User: What surface of the target does this nanobody cover? The target is a TfoX N-terminal domain-containing protein from Pseudomonadota.

Target sequence: MVKPVDPFALHACELLSGVGPCVARRMFGGWGISTDGMNIAIIAWDTLFLKTNTDTEARWLAAGGRPFVYEAKGKAMKLNYFTPPDEALESPALMLPWARLALEAAVAARKPKRRTRR

Starting nanobody: QVQLQESGGGLVQPGGSLRLSCAASGFIINEYSMYWVRQAPEKGLEWVSTIEKGTDRTYYKDSVKGRFTVSRDNAKNTLYLQMNSLKPEDAAQYYCARSAEGGGSVSGDYYRGQGTQVTVSS

The two are predicted to dock like this:
Amino acid sequence: MVKPVDPFALHACELLSGVGPCVARRMFGGWGISTDGMNIAIIAWDTLFLKTNTDTEARWLAAGGRPFVYEAKGKAMKLNYFTPPDEALESPALMLPWARLALEAAVAARKPKRRTRR
Amino acid sequence: QVQLQESGGGLVQPGGSLRLSCAASGFIINEYSMYWVRQAPEKGLEWVSTIEKGTDRTYYKDSVKGRFTVSRDNAKNTLYLQMNSLKPEDAAQYYCARSAEGGGSVSGDYYRGQGTQVTVSS
Repeated sequence: MVKPVDPFALHACELLSGVGPCVARRMFGGWGISTDGMNIAIIAWDTLFLKTNTDTEARWLAAGGRPFVYEAKGKAMKLNYFTPPDEALESPALMLPWARLALEAAVAARKPKRRTRR
Repeated sequence: QVQLQESGGGLVQPGGSLRLSCAASGFIINEYSMYWVRQAPEKGLEWVSTIEKGTDRTYYKDSVKGRFTVSRDNAKNTLYLQMNSLKPEDAAQYYCARSAEGGGSVSGDYYRGQGTQVTVSS
């Protein structure tokens, strides 16, 4: 049975499809997008954010990415998700390098590292 | 209350054209990203096209690029999908849809109409 999905979440799944079939699932305050059971993106405030980690964050920042930040108890809380560059939203082909980085971060999260990146 | 009503579907031959309309009420169409999605028999709901809120920026599923054009008429509060060079694989129930406010709302199937049927016969 097909459950109704936010059309932006459907659009985002198409954009990310270069790394494999994507599924959107409802989450608090938005949508989560996963491939092969690994979360690679979230949607909040009509905005797509892709999964990052400390190993990849500098690349996202250099591309002008903005982090997912929300307020909890008067404090800004940052998650490791960043917006892709605007050009990546134009097609799955342009999104693919960023989708691969998100997948890399998701794979790393399933097998935690003991060493910190420098 | 938010309402969307699709029309303009019908039966066409391969290579033919249709123009779908989506009359919106209860909100100003230019203030929200608007979408066309479709559902064919034995397939799930499929994204077709987006027109971004506040701009004329548009996006298309790869298989319809160059054939379909989404647009809106803000004075009539109406969304359109011009479909040219129709193929049998385009046959589906077509829905216009509005994003939930903030992109994160999950209230009900949010905002889409009842759909309009497009049939492409050989």

Expert: It covers a helical face formed by the target's Pro7, Phe8, Leu10, His11 and Glu14, with Leu89 and Glu90 alongside. It also reaches the loop at Val5 and Asp6 and the strand residues Arg26 and Trp31. Every structure and binding outcome here is computed, and none is measured. Numbering is sequential along each chain and follows no antibody scheme.

User: The starting design is the incumbent, the one to beat. What does Y110L in its CDR3 do?

Expert: Predicted affinity falls sharply. The binder's Tyr110 lies against the target's Val5, Asp6 and Pro7 and hydrogen-bonds to the Val5 backbone. With leucine, no reliable binding arrangement emerges. Its branched shape may fit this loop poorly, though no new contacts are available to confirm that.

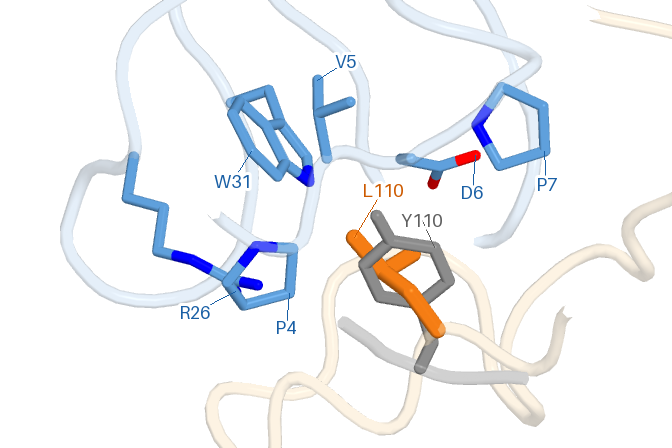
Y110L near target Val5, Asp6 and Pro7, with the old side chain gray, the new one orange and target residues blue. Here and below, any dashes link polar atoms that lie close in one sampled model; a bond that most other predictions lack is treated as absent in the text.

User: What about Y35P in CDR1?

Expert: It is a large predicted loss. Tyr35 of the binder rests on the target's Pro7 and Phe8, whereas the proline variant cannot be placed with confidence. Proline lacks a backbone amide hydrogen and may distort the strand that carries it.

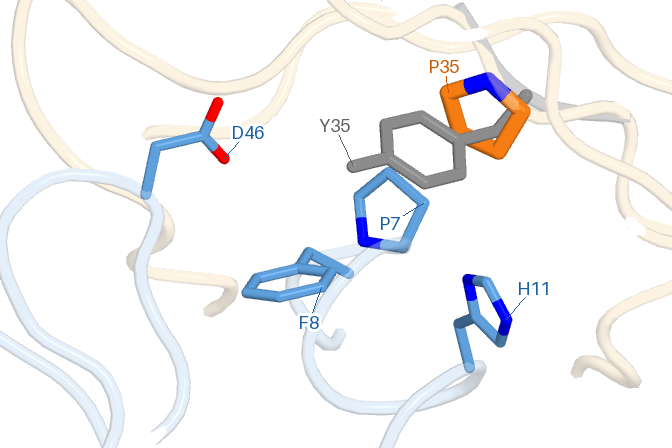
Y35P laid onto the earlier design's pose, beside target Pro7 and Phe8.

User: How does D109K in CDR3 fare?

Expert: Predicted affinity is essentially unchanged, so the incumbent stays. Neither aspartate nor lysine holds a consistent contact, which may explain why reversing the charge matters little. Elsewhere, the binder's Gly103 backbone gains a hydrogen bond to target Asp46, while its Val106 leaves target Trp31.

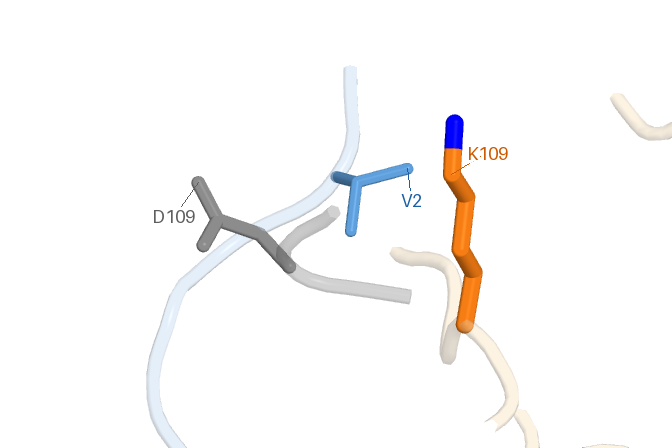
D109K with the old binder laid onto the new pose, near target Val2.

User: And Y59V in CDR2?

Expert: This substitution is expected to hurt badly. The binder's Tyr59 spans target His11, Leu89 and Glu90, and with valine the complex becomes uncertain. Valine is probably too short to bridge those helical segments.

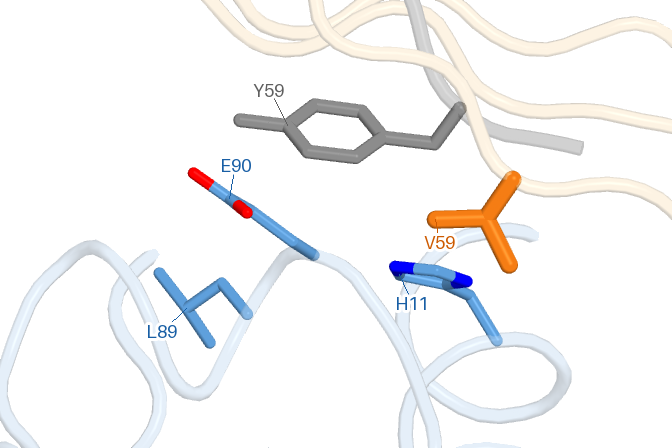
Y59V beside target His11, Leu89 and Glu90.

User: What does Y59R do at that position?

Expert: It underperforms heavily in silico. Tyrosine's packing gives way to no dependable pose. Arginine has ample reach, so the two results suggest that this patch prefers an uncharged aromatic ring, and that length alone is insufficient.

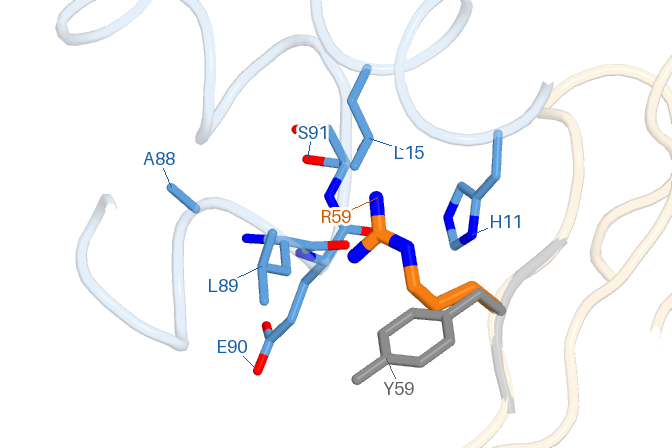
Y59R laid onto the earlier design's pose, near target His11, Leu89 and Glu90.

User: How does Y35W compare with the incumbent?

Expert: Predicted affinity drops steeply. Where tyrosine meets target Pro7 and Phe8, tryptophan yields no convincing complex. Keeping an aromatic ring is evidently not enough, and the larger one may crowd the start of the helix.

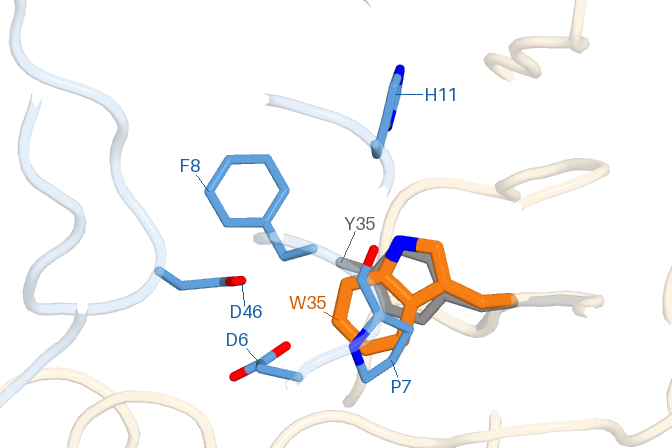
Y35W laid onto the earlier design's pose, beside target Asp6, Pro7 and Phe8.

User: What happens with A100N in CDR3?

Expert: The prediction is about level, and the substitution is not kept. The binder's Ala100 grazes target Asp6, and asparagine only grazes Asp46, so its amide seems to find no firm partner. The binder's Val106 also loses its packing against target Trp31.

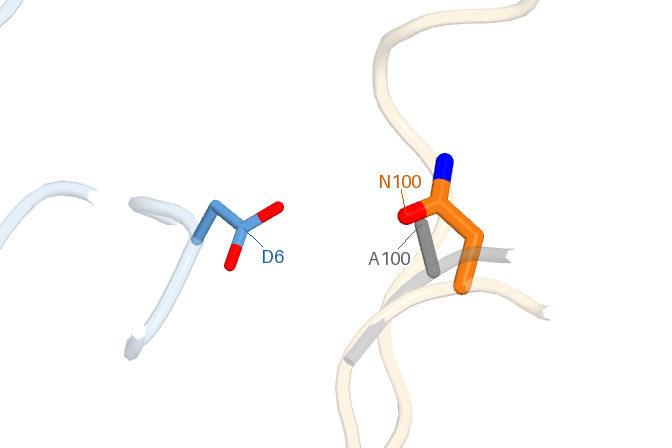
A100N near target Asp6.

User: What about Y110R?

Expert: Modelled affinity holds about steady, and tyrosine stays. Arginine loses tyrosine's hydrogen bond and packing on the target loop and makes no lasting contact of its own. The contacts do not explain why it is tolerated when leucine is not.

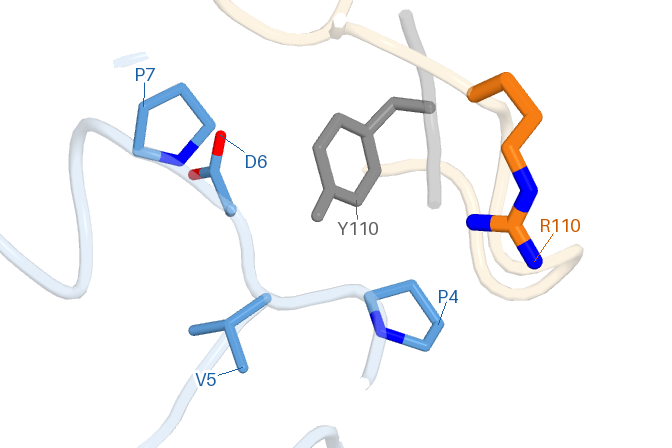
Y110R beside target Pro4, Val5, Asp6 and Pro7.

User: How does the trial of E101G in CDR3 turn out?

Expert: Predicted affinity rises, and this becomes the incumbent. The binder's Glu101 has no stable partner, and glycine merely brushes target Asp46, while the binder's Val106 comes off target Trp31. No new contact accounts for the gain. Removing a negative charge near Asp46 may ease repulsion, or glycine may let the loop settle differently.

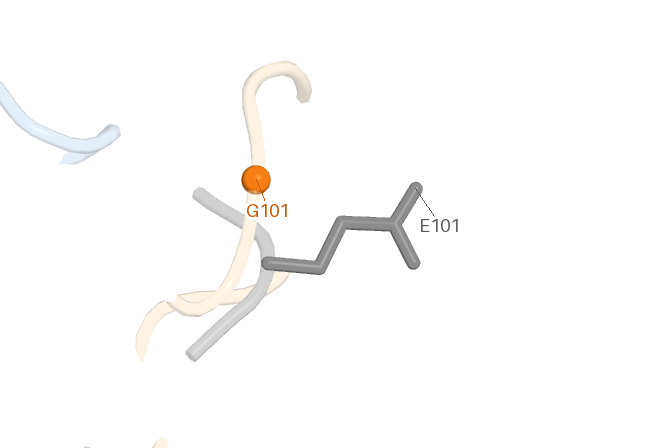
E101G, with no target residue close enough to be drawn.

User: With Gly101 in place, what does G108L do?

Expert: It makes no appreciable difference in silico and is set aside. Glycine at this CDR3 position lightly touches target Arg26 and Trp31, and leucine skims Arg26, Gly29 and Gly30. The added hydrophobic bulk apparently finds nowhere to bury itself.

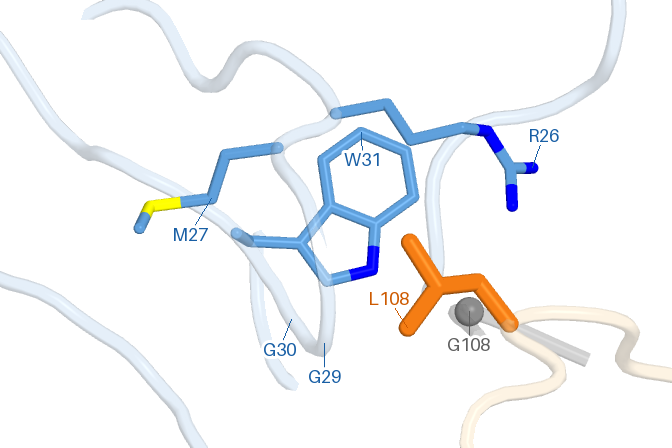
G108L near target Arg26, Gly29, Gly30 and Trp31.

User: And V106E in the same loop?

Expert: Predicted binding stays much the same, so valine remains. Both side chains make only glancing contact with target Gly29, suggesting that this position lies at the rim in the incumbent, where a charge can remain in water.

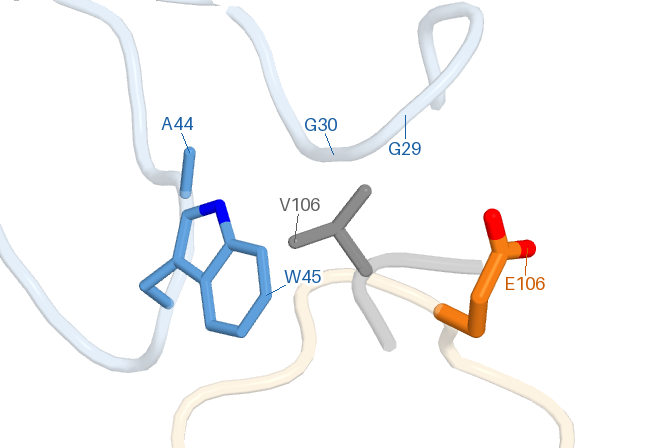
V106E near target Gly29, Gly30 and Trp45.

User: What comes of S33R in CDR1?

Expert: It is a predicted gain and is carried forward. The binder's Ser33 makes no regular contact, whereas arginine lies against target Phe8 and Asp46 and hydrogen-bonds to the Asp46 backbone. A long side chain with a positive tip plausibly suits an aromatic ring beside an acid. The binder's Ala97 loses its contact with target Pro7.

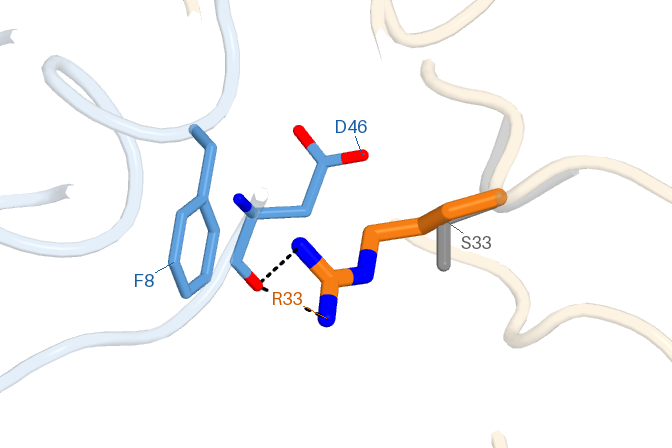
S33R beside target Phe8 and Asp46.

User: What does Y35A do on that background?

Expert: It outperforms the incumbent in silico and replaces it. Alanine keeps tyrosine's contact with target Pro7 but gives up Phe8. The binder's Arg33 gains a salt bridge to target Asp46, its Ser99 hydrogen-bonds to target Asp6, and its Ala97 returns to Pro7 as its Tyr110 leaves that residue. A small side chain may let the neighbours seat better, without tryptophan's bulk or proline's backbone strain. Whether this depends on the two earlier substitutions is untested.

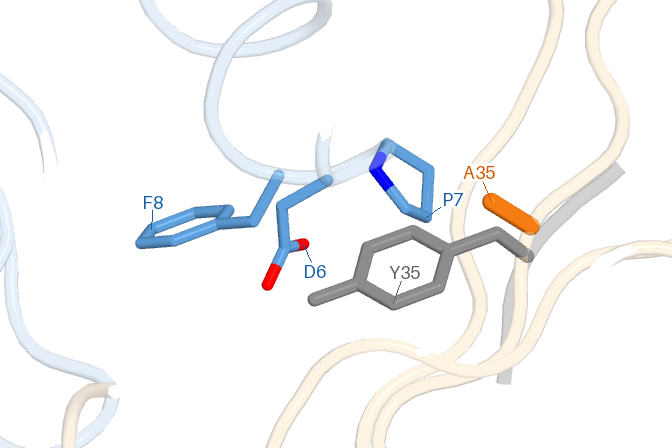
Y35A beside target Asp6, Pro7 and Phe8.

User: How about Y110F?

Expert: This substitution is expected to help, and it joins the incumbent. By now the binder's Tyr110 contacts target Pro4, Val5, Asp6, Arg26 and Trp31, with hydrogen bonds to Arg26 and the Pro4 backbone. Phenylalanine drops those bonds and the Arg26 contact but keeps the other packing. The binder's Val106 meets target Trp45, while its Arg33 loses the salt bridge.

The plain ring may fit well here without the cost of stripping water from a hydroxyl. Arginine's earlier tolerance, on a different background, cautions against calling a ring essential.

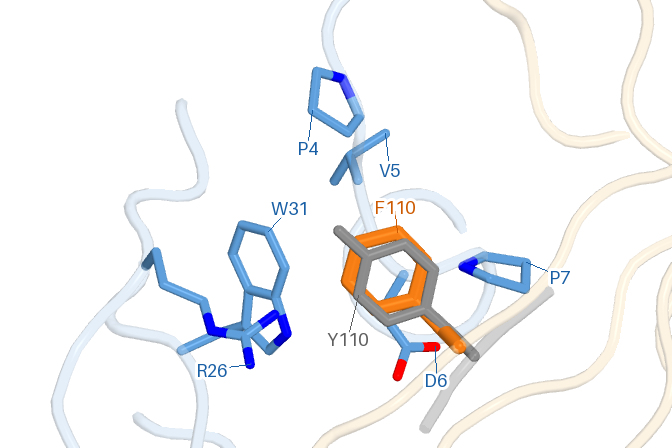
Y110F among target Pro4, Val5, Asp6, Arg26 and Trp31.

User: What is the outcome for K53Y in CDR2?

Expert: It roughly ties in silico, so lysine stays. The binder's Lys53 forms a salt bridge with target Asp46, which tyrosine hardly reaches. A new salt bridge between binder Asp109 and target Arg26 may compensate.

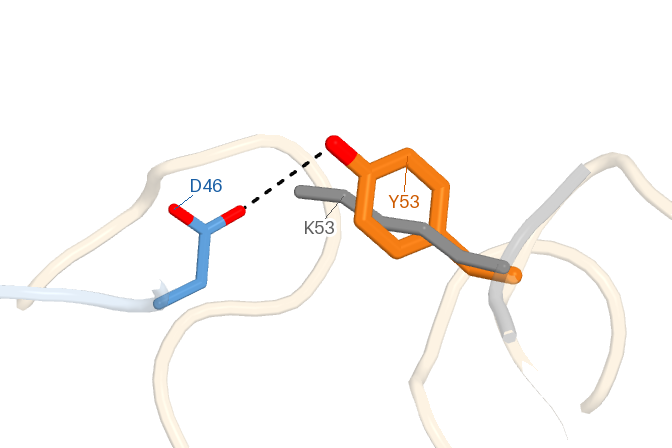
K53Y near target Asp46.

User: And A100K?

Expert: Predicted affinity scarcely moves, and the incumbent stands. Either residue hydrogen-bonds to target Asp6 through its backbone, which needs no particular side chain. Lysine takes up contact with target Trp45 as the binder's Val106 gives it up, perhaps an even exchange. Binder Asp109 also pairs with target Arg26, without evident benefit.

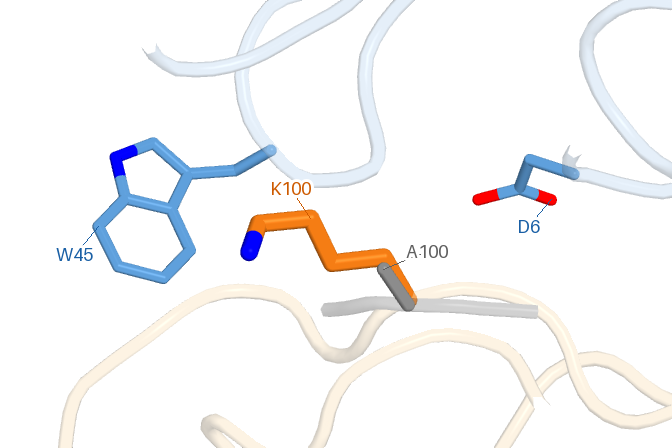
A100K beside target Asp6 and Trp45.

User: What does R33V do?

Expert: The predicted loss is large. Valine touches target Asp46 but loses arginine's hydrogen bond to that backbone and its packing on Phe8. The binder's Ser99 abandons target Asp6 and Phe8 to bond with Asp46, which the binder's Gly101 backbone also engages, and its Val106 leaves target Trp45. Arginine's reach may therefore help keep CDR3 in position as well.

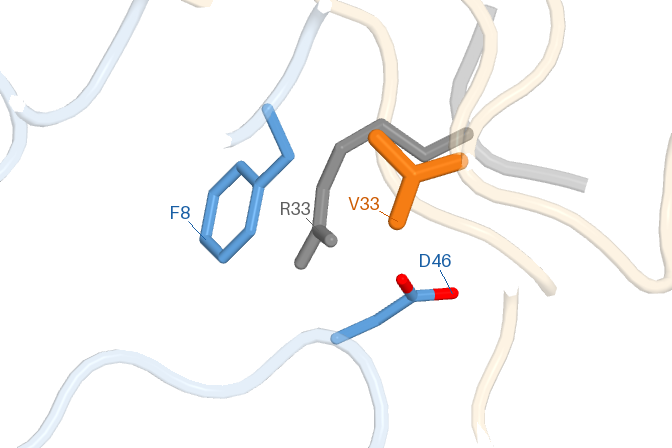
R33V beside target Phe8 and Asp46.

User: How does G108V fare?

Expert: It is neutral in the predictions and is not adopted. Glycine's faint contact with target Arg26 is replaced by valine resting on Gly29. As with leucine, extra bulk at this edge seems to add little.

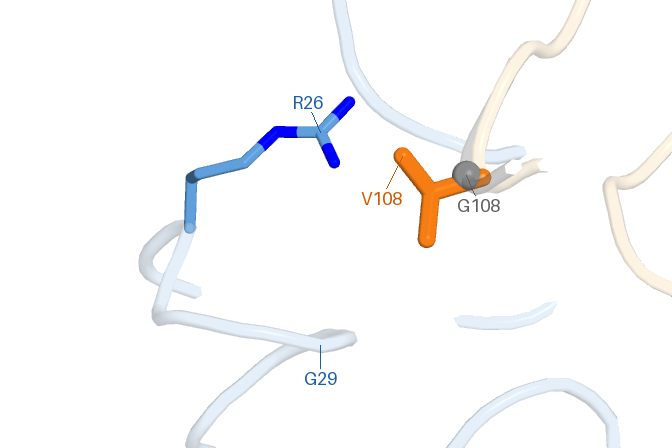
G108V near target Arg26 and Gly29.

User: What about S99H in CDR3?

Expert: Predicted affinity falls, so serine stays. The binder's Ser99 hydrogen-bonds to target Asp6 and the Phe8 backbone. Histidine bonds to Asp6, Asp46 and the Trp45 backbone and presses against Asp6 and Phe8, but lacks the Phe8 backbone bond. Binder Val106 and Phe110 also lose target Trp45 and Trp31, respectively. The larger residue probably makes its own contacts at the expense of the loop's overall fit.

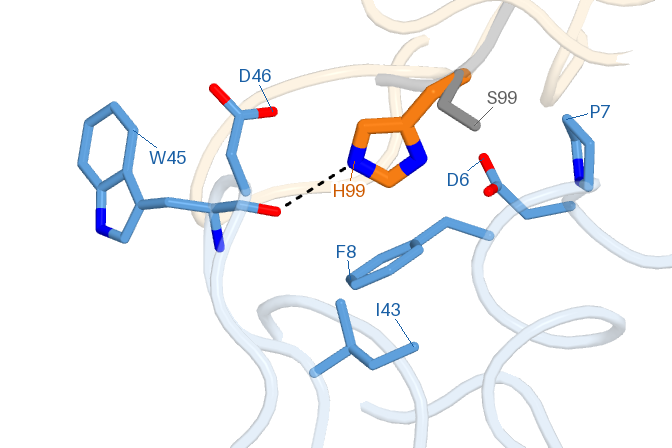
S99H among target Asp6, Phe8, Trp45 and Asp46.

User: Which design is best overall?

Expert: The one carrying S33R, Y35A, E101G and Y110F, which far outperforms the start in silico and has a confidently predicted interface.

Its sequence: QVQLQESGGGLVQPGGSLRLSCAASGFIINEYRMAWVRQAPEKGLEWVSTIEKGTDRTYYKDSVKGRFTVSRDNAKNTLYLQMNSLKPEDAAQYYCARSAGGGGSVSGDFYRGQGTQVTVSS

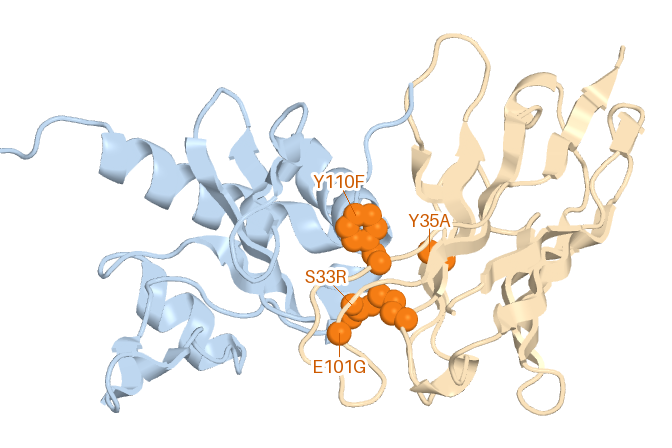
The whole final complex, with the target pale blue, the binder pale orange and the side chains that differ from the start as orange spheres.

User: What does this target want from a binder?

Expert: The predictions favor an aromatic Tyr59 across the target's His11, Leu89 and Glu90. Nearby, the binder's Leu45, Trp47, Thr50 and Lys61 cover target Leu10, His11 and Glu14, though no trial varies them. Around target Pro7, Phe8 and Asp46, they favor a long, hydrogen-bonding Arg33 together with a small Ala35. In CDR3, they favor a compact polar Ser99 bonded to target Asp6 and the Phe8 backbone, glycine over glutamate at 101, and a Phe110 ring against the target's N-terminal loop and Trp31.

Binder positions 53, 100, 106, 108 and 109 tolerate the substitutions tried, with no predicted gain. The predictions argue against proline or tryptophan at 35, valine or arginine at 59, valine at 33, histidine at 99 and leucine at 110. They also suggest judging each side chain by what it lets its neighbours do, as well as by its own contacts.